Researcher: A phenylalanine on a short strand stands out at this site on 2-amino-4-hydroxy-6-hydroxymethyldihydropteridine pyrophosphokinase from Alphaproteobacteria.

The target sequence is: MAVSLSVYPNRAILALGSNVGNWKINFNQCLKKISNFGLITKIGNIYVSKPYGHVQQKNFHNTAIELMTNHSPLRLMRDLQLVERVLKKNKTITNGPRRIDIDIVFYNQLVFQNNQLTIPHPRAFERDFVLYPINDIDPFYSHPTKHKTIKALIEGLNEKYIEKIIKQPKDSLLIR

The starting 80-residue minibinder is: IIEDAKELIEIGQAPLKTLAKLIRDVRRLIRSGNPSGEAIQQVINGIKALIDQISTFLTLRNQLISAIKRAFGLPDDDDD

A model of the two together, with the target as the first chain:
């Protein structure tokens, strides 16, 4: 733990989503590649939601991770975009929906916006499937501009999209 | 390198904006005479955010400086 702070001084909270293929394989392949950019220290539970209606063919699976990194926000964004492309292209040319979506939600107390990246993620505090996995990681993280904890932001949500929770072992850094 | 410098400049703007807002919020507290606990807590959270933003900027600045030195084979001590 102490070595990670001297090498990886920046704390990124990433949201992960998958709605095509095997979510467990997709997330674990994603975590393996992300570990090249730092040290994954926490993983949230898996939250399942439907895109719309009763159709069960395309459930969304969401989680979050805490990544300690020495990569800057823009460099990290580019690294994560490459991971998304590699996992999308590896097997076949598929026009289908996303195998893995990776978003930077928080980077430390940073407020940053340019044409390519907005931190904090502009819609994170409106979505239970984003906030709940982050709450598993750090319920007391204070939003950089709203100055409310993740726990408090969840209490203010009006809409519920989550239908199921797949709990993960607290000490495991692999999705089971 | 040029993109890294542009990024750092943009990151450096956030503490200035946070400080400006913080000064206004503190002035508002003083003028209120009897501020709510929530208004006081927001100022405290703003101070914490400002400190973290400055720390983040300094960390990323130092990382950029180190990357430049490595790219050109410069030792850290020669810059003193």
């Amino acid at each position: 733990m102490a070595v990670s702070l001297s090498v990886y001084p920046n704390r990124a909270i990433l949201a992960l989503g998958s709605n095509v293929g095997n979510w467990k394989i997709n997330f674990n392949q994603c975590l393996k590649k992300i570990s090249n950019f730092g040290l994954i220290t926490k993983i949230g539970n898996i939250y399942v939601s439907k895109p719309y209606g009763h159709v069960q063919q395309k459930n969304f699976h969401n989680t979050a991770i805490e990544l300690m990194t020495n990569h800057s926000p823009l460099r990290l964004m580019r690294d994560l975009q490459l991971v998304e492309r590699v996992l999308k292209k590896n097997k076949t040319i598929t026009n289908g929906p996303r195998r893995i979506d990776i978003d930077i939600v928080f980077y430390n107390q940073l407020v940053f916006q340019n044409n390519q990246l907005t931190i904090p993620h502009p819609r994170a505090f409106e979505r239970d499937f984003v906030l709940y996995p982050i709450n598993d990681i750090d319920p007391f993280y204070s939003h950089p501009t709203k100055h409310k904890t993740i726990k408090a932001l969840i209490e203010g949500l009006n809409e519920k999209y989550i239908e199921k929770i797949i709990k993960q072992p607290k000490d495991s850094l692999l999705i089971r | 390198i040029i993109e890294d410098a542009k990024e750092l400049i943009e990151i450096g703007q956030a503490p200035l904006k946070t400080l400006a807002k913080l000064i206004r919020d503190v002035r508002r507290l003083i003028r209120s005479g009897n501020p709510s606990g929530e208004a006081i807590q927001q100022v405290i959270n703003g101070i914490k955010a400002l400190i973290d933003q400055i720390s983040t900027f300094l960390t990323l600045r130092n990382q950029l400086i180190s990357a430049i030195k490595r790219a050109f084979g410069l030792p850290d001590d020669d810059d003193d």

Modeller: Every structure and outcome here is a computed prediction, with no binding measurements behind it. The binder's first helix lies against that phenylalanine, target F112, and nearby L74. Its second helix runs past target H147, Q109, P9 and N70.

Researcher: Can E10Q/L60F be regarded as beneficial for engaging the target?

Modeller: Yes, it is predicted to be beneficial, and this candidate becomes the current lead. On the first helix, Q10 stays against target F112 and adds hydrogen bonds to N114 and the Q113 backbone. On the second, leucine meets only target S72, whereas the broader F60 ring also reaches N10, P73 and Y107. Either gain may offset the hydrogen bonds that binder Q63 loses.

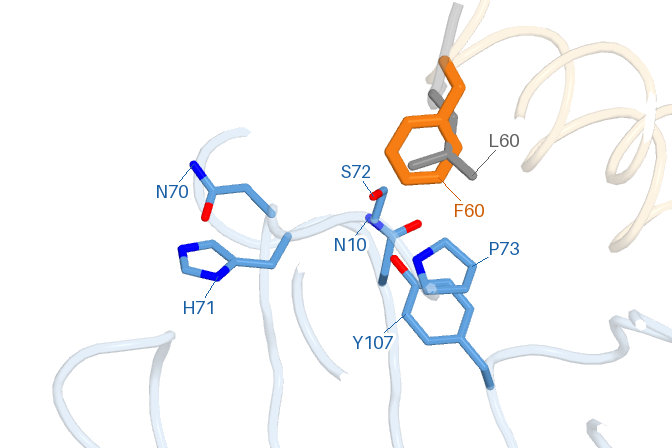
L60F beside target N10, S72, P73 and Y107, with the old side chain gray, the new one orange and target residues blue. Each close-up shows one of several predicted models, with close polar atoms joined by dashes; the discussion ignores those that don't recur across predictions.

Researcher: Does the binder bind better with A49T/T56S?

Modeller: No, predicted binding is worse. On the second helix, T49 adds a hydrogen bond to target Q109 and contact with P144 and H147, while S56 keeps threonine's contacts with target N108 and L110. These contacts don't explain the decline.

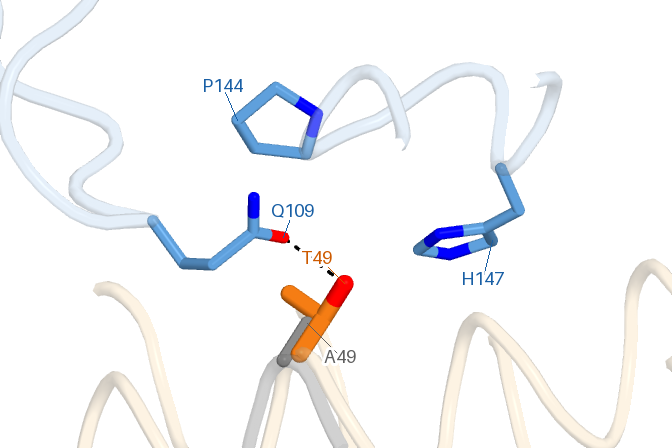
A49T with target Q109, P144 and H147.

Researcher: Does E7L/I11W/Q53R strengthen binding?

Modeller: No, modelled binding gets far weaker, with no reliable placement of the binder. In the current lead, E7 on the first helix hydrogen-bonds to target S72 and the L74 backbone, which leucine's side chain cannot do. Tryptophan may also crowd target L110 and F112, and arginine may disrupt binder Q53's bond to the target's Q109 backbone.

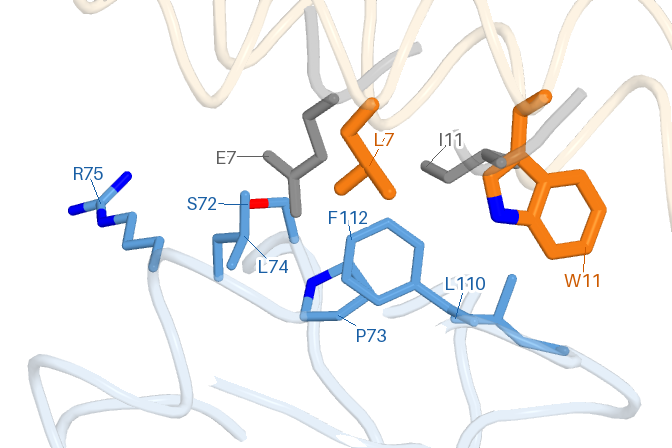
E7L and I11W near target S72, L74, L110 and F112.

Researcher: Would you expect E7R/K21R to help engagement?

Modeller: No, it should hinder it severely, and no convincing complex emerges. Binder E7 sits where a target helix begins, around L74, and the free backbone NH groups at such spots suit a carboxylate. Arginine plausibly spoils that match, though replacing binder K21, which rests on target H147, could contribute.

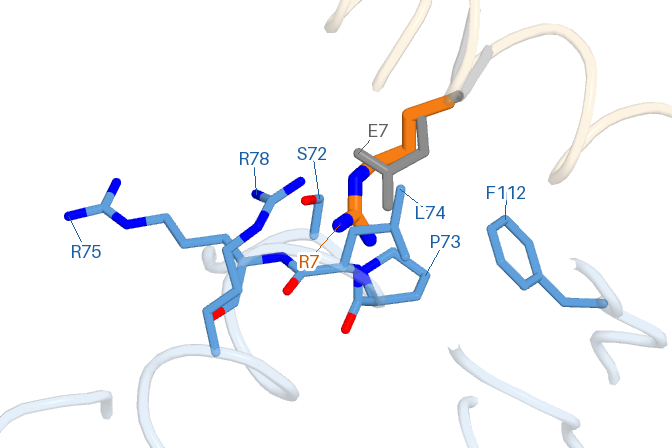
E7R overlaid on the earlier design's pose, near target S72, L74 and R75.

Researcher: Is Q10F/G46V beneficial?

Modeller: No, it is computed to be inconsequential, so the current lead stays. F10 trades hydrogen bonds with target Q113 and N114 for packing. V46 settles against target H147, which glycine only grazes, but binder Q42 and N45 lose some packing. The gains and losses may cancel.

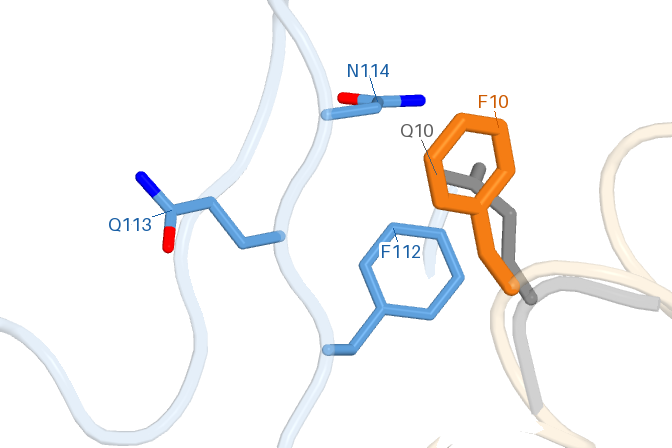
Q10F with target F112, Q113 and N114.

Researcher: Is binding better with E7L/G46Y?

Modeller: No, it is predicted to be far worse, and the binder's position becomes uncertain. Leucine again removes the group that bonds to target S72 and L74, while tyrosine may be too bulky beside target H147.

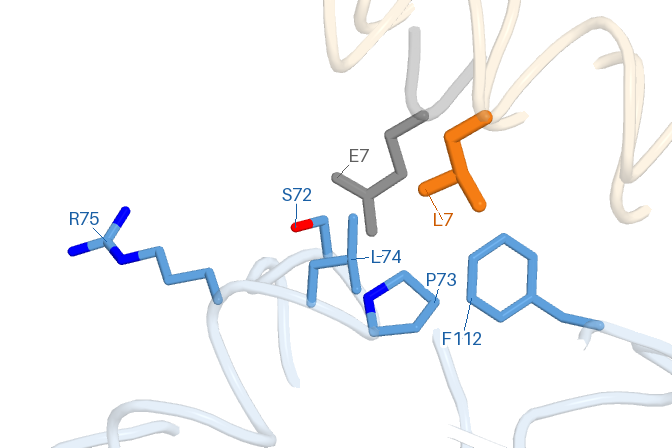
E7L beside target S72, L74 and F112.

Researcher: Does S55R/Q63R strengthen binding?

Modeller: Yes, it strengthens predicted binding, and both substitutions join the current lead. Late in the second helix, Q63 only brushes target N70, whereas the longer R63 lies against it and hydrogen-bonds to its backbone. Position 55 has no stable contact before or after, which points toward R63 without isolating it.

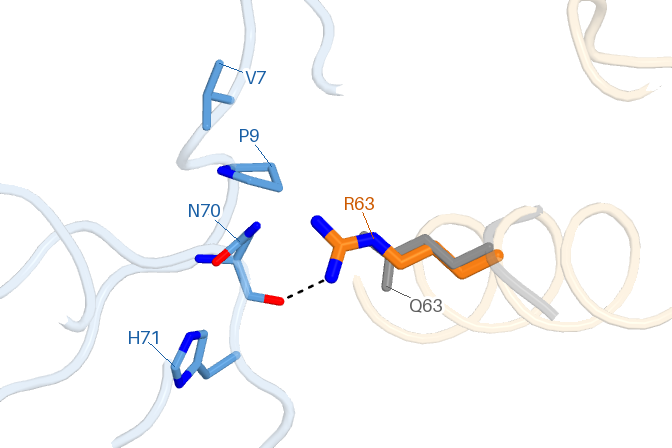
Q63R with target P9, N70 and H71.

Researcher: Should E7R/N45Q/R63Q help the binder engage?

Modeller: No, it should hinder engagement greatly, leaving no dependable arrangement. All the replaced residues hydrogen-bond to target backbone: binder E7 at L74, N45 at H147 and R63 at N70. Their shares in the decline can't be separated.

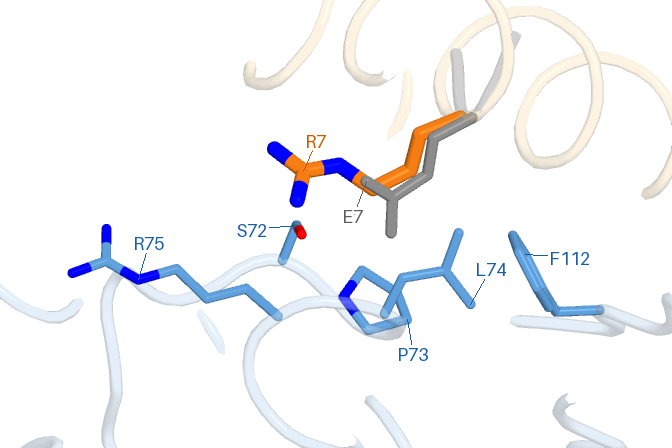
E7R superimposed on the earlier design's pose, beside target S72, L74 and F112.

Researcher: Can I11V/Q53L be considered beneficial?

Modeller: No, it is predicted to be highly detrimental, with no trustworthy bound structure. Valine shortens the side chain nestled against target L110 and F112, and leucine cannot keep glutamine's bond to the target's Q109 backbone. Either could matter.

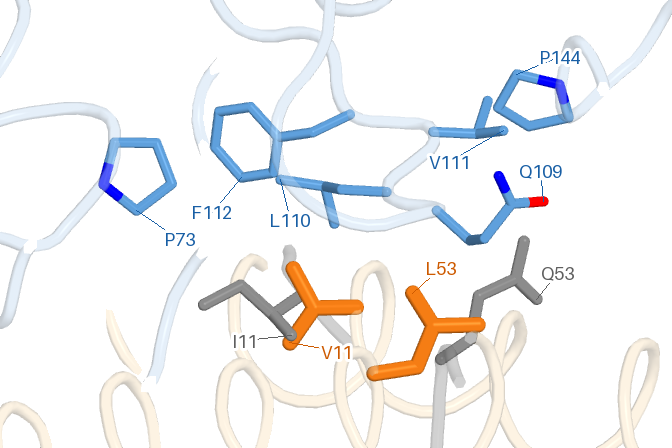
I11V and Q53L with target Q109, L110 and F112.

Researcher: Does the binder bind better with I1L/Q10E/T59I?

Modeller: Yes, modelled binding is better, making this the current lead. Binder Q10 by now touches only target F112, and the restored glutamate adds packing and a backbone hydrogen bond at Q113. I59 rests on target P9, a nonpolar ring that threonine only skims. Position 1 stays off the interface, while binder R55 gains a bond to target N108. No single substitution can take the credit.

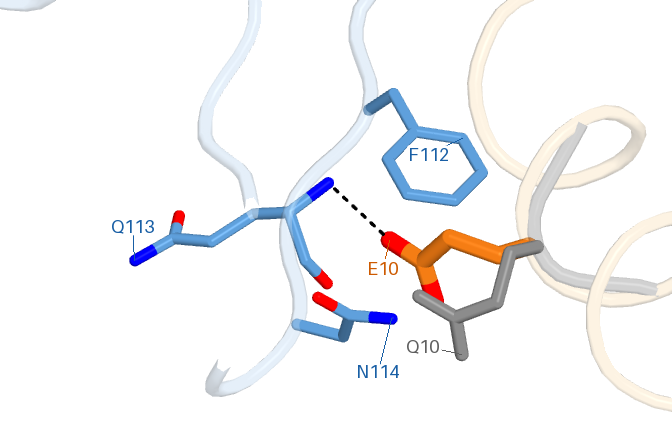
Q10E beside target F112, Q113 and N114.

Researcher: Does E38S/R55F strengthen binding?

Modeller: No, expected binding is far weaker, and the binder finds no clear seat. Binder E38 hardly reaches target K148, but R55 now hydrogen-bonds to target N108 and the P9 backbone. Phenylalanine cannot do that, making it the likelier cause.

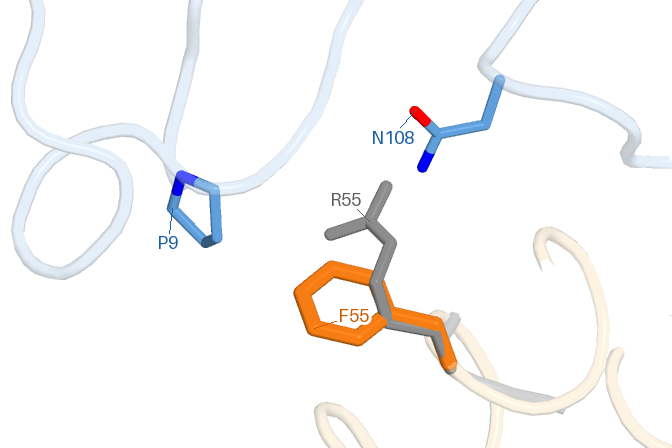
R55F overlaid on the earlier design's pose, with target P9 and N108.

Researcher: Would you expect E7S/E38K/D52E to help?

Modeller: No, it should hinder engagement. The short S7 touches target F112 but loses the bonds to S72 and L74. E52 stays against target Q109 without aspartate's backbone bond, and K38 has no lasting contact. New contacts from binder E3 and Q42 apparently fail to compensate.

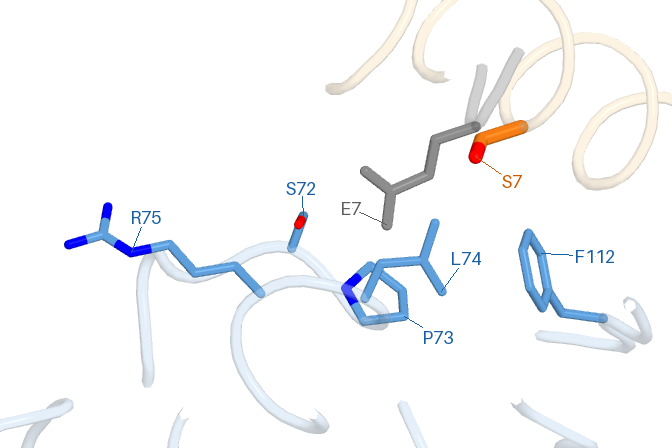
E7S with target S72, L74 and F112.

Researcher: Is R55Y/T56H beneficial for engagement?

Modeller: No, it is computed to be very detrimental, and the complex is left unresolved. Binder R55 and T56 both hydrogen-bond to target N108, and rigid rings probably cannot reproduce that geometry.

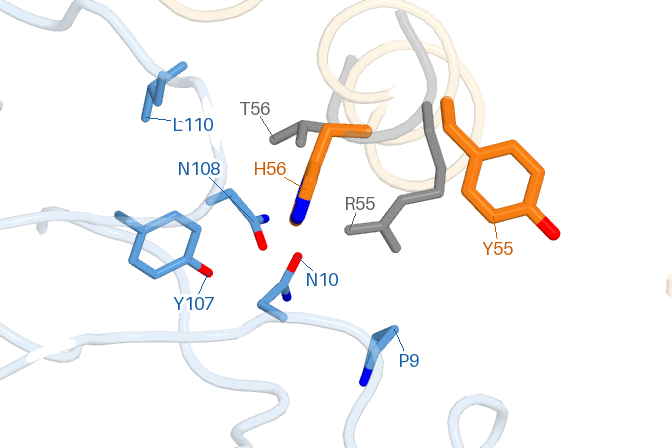
R55Y and T56H placed on the earlier design's pose, near target P9, N108 and L110.

Researcher: Is the target bound better with E7D/I59T/R63P?

Modeller: No, far worse in the prediction. D7 forms a salt bridge with target R78 but loses the bonds to S72 and L74, and binder I11 leaves target L110 and F112. T59 stays on target P9 and adds a bond to N10. P63 gives up target N70 and may distort the second helix.

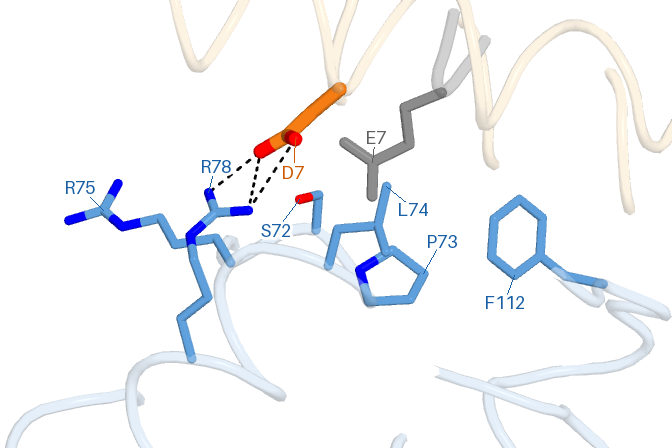
E7D with target S72, L74 and R78.

Researcher: Does Q53W/R55S make binding stronger?

Modeller: No, predicted binding gets much weaker, with no credible docking arrangement. Tryptophan may not fit where glutamine bonds to the target's Q109 backbone, and serine is probably too short to bridge target P9 and N108.

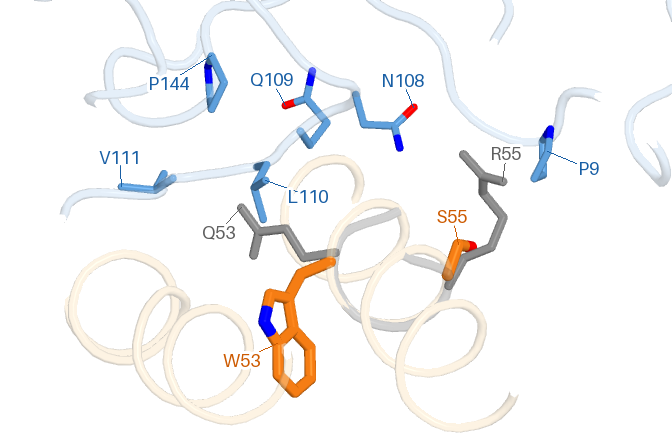
Q53W and R55S overlaid on the earlier design's pose, with target P9, N108 and Q109.

Researcher: Would K21H/Q42H help the binder engage?

Modeller: No, modelled engagement seems unaffected, and neither substitution is kept. H42 leans on target H147 as glutamine does, while H21 loses lysine's contact there, suggesting that contact is dispensable.

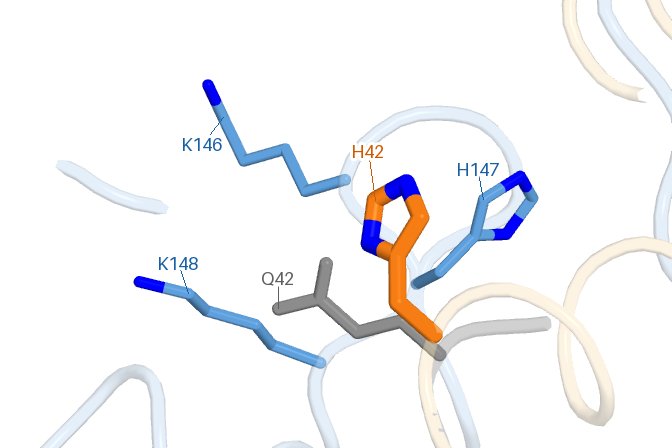
Q42H beside target K146, H147 and K148.

Researcher: Can E10Q/Q53L be regarded as beneficial?

Modeller: No, it is predicted to be detrimental. Q10 adds a bond to target N114. L53 touches target Q109 and L110 but forfeits the backbone bond, and binder Q42 and N45 lose contacts around target H147. Since Q10 appears in earlier leads, L53 is the stronger suspect.

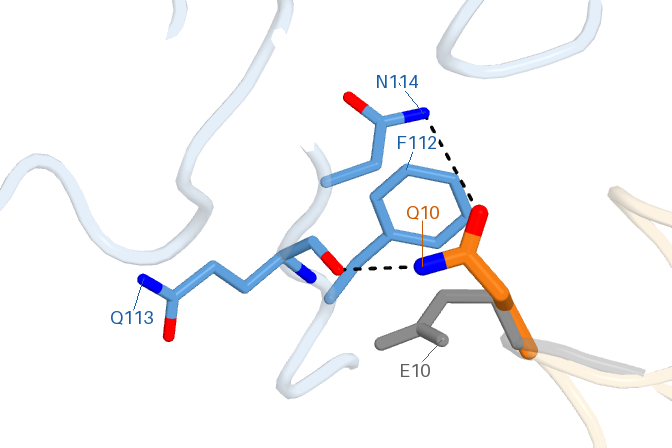
E10Q with target F112, Q113 and N114.

Researcher: Does the binder bind better with E7D/R55Q?

Modeller: No, computed binding is far worse. D7 keeps the charge and still touches target L74, but seems too short for glutamate's hydrogen bonds. Q55 loses target P9 and N108, and binder F60 slips off target P73.

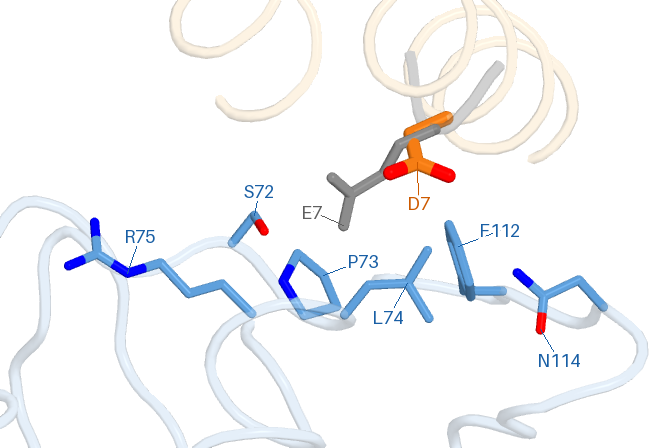
E7D near target S72, P73, L74 and F112.

Researcher: Which design is best overall?

Modeller: The current lead, carrying I1L/S55R/T59I/L60F/Q63R, with position 10 back at glutamate. It is predicted to bind far better than the start, and its interface is modelled with confidence.

Its sequence is: LIEDAKELIEIGQAPLKTLAKLIRDVRRLIRSGNPSGEAIQQVINGIKALIDQIRTFLIFRNRLISAIKRAFGLPDDDDD

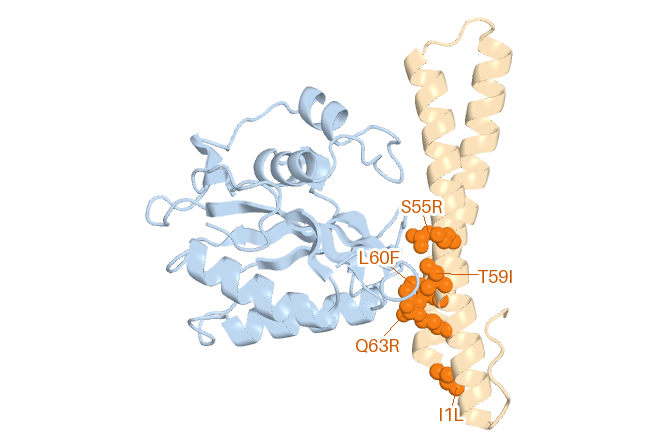
The whole final complex, with the target pale blue, the binder pale orange and side chains that differ from the start as orange spheres.

Researcher: What does this target want from a binder?

Modeller: The predictions favor polar side chains with the reach to hydrogen-bond to its backbone. The clearest case is binder E7 at target L74, since every candidate replacing it fares worse. Binder D52 and Q53 do likewise at target Q109, R55 at P9, R63 at N70 and N45 at H147, while binder R55 and T56 hold target N108.

They also favor fitted nonpolar packing: binder I11 against target L110 and F112, I59 on target P9, and an aromatic F60 by target P73 and Y107. Binder positions 10, 21 and 42 appear more forgiving.

The predictions argue against shortening E7 or reversing its charge, putting hydrophobic residues at 53, replacing R55 with rings or shorter side chains, and placing proline in the second helix. Because the substitutions come in groups, each of these preferences remains an inference.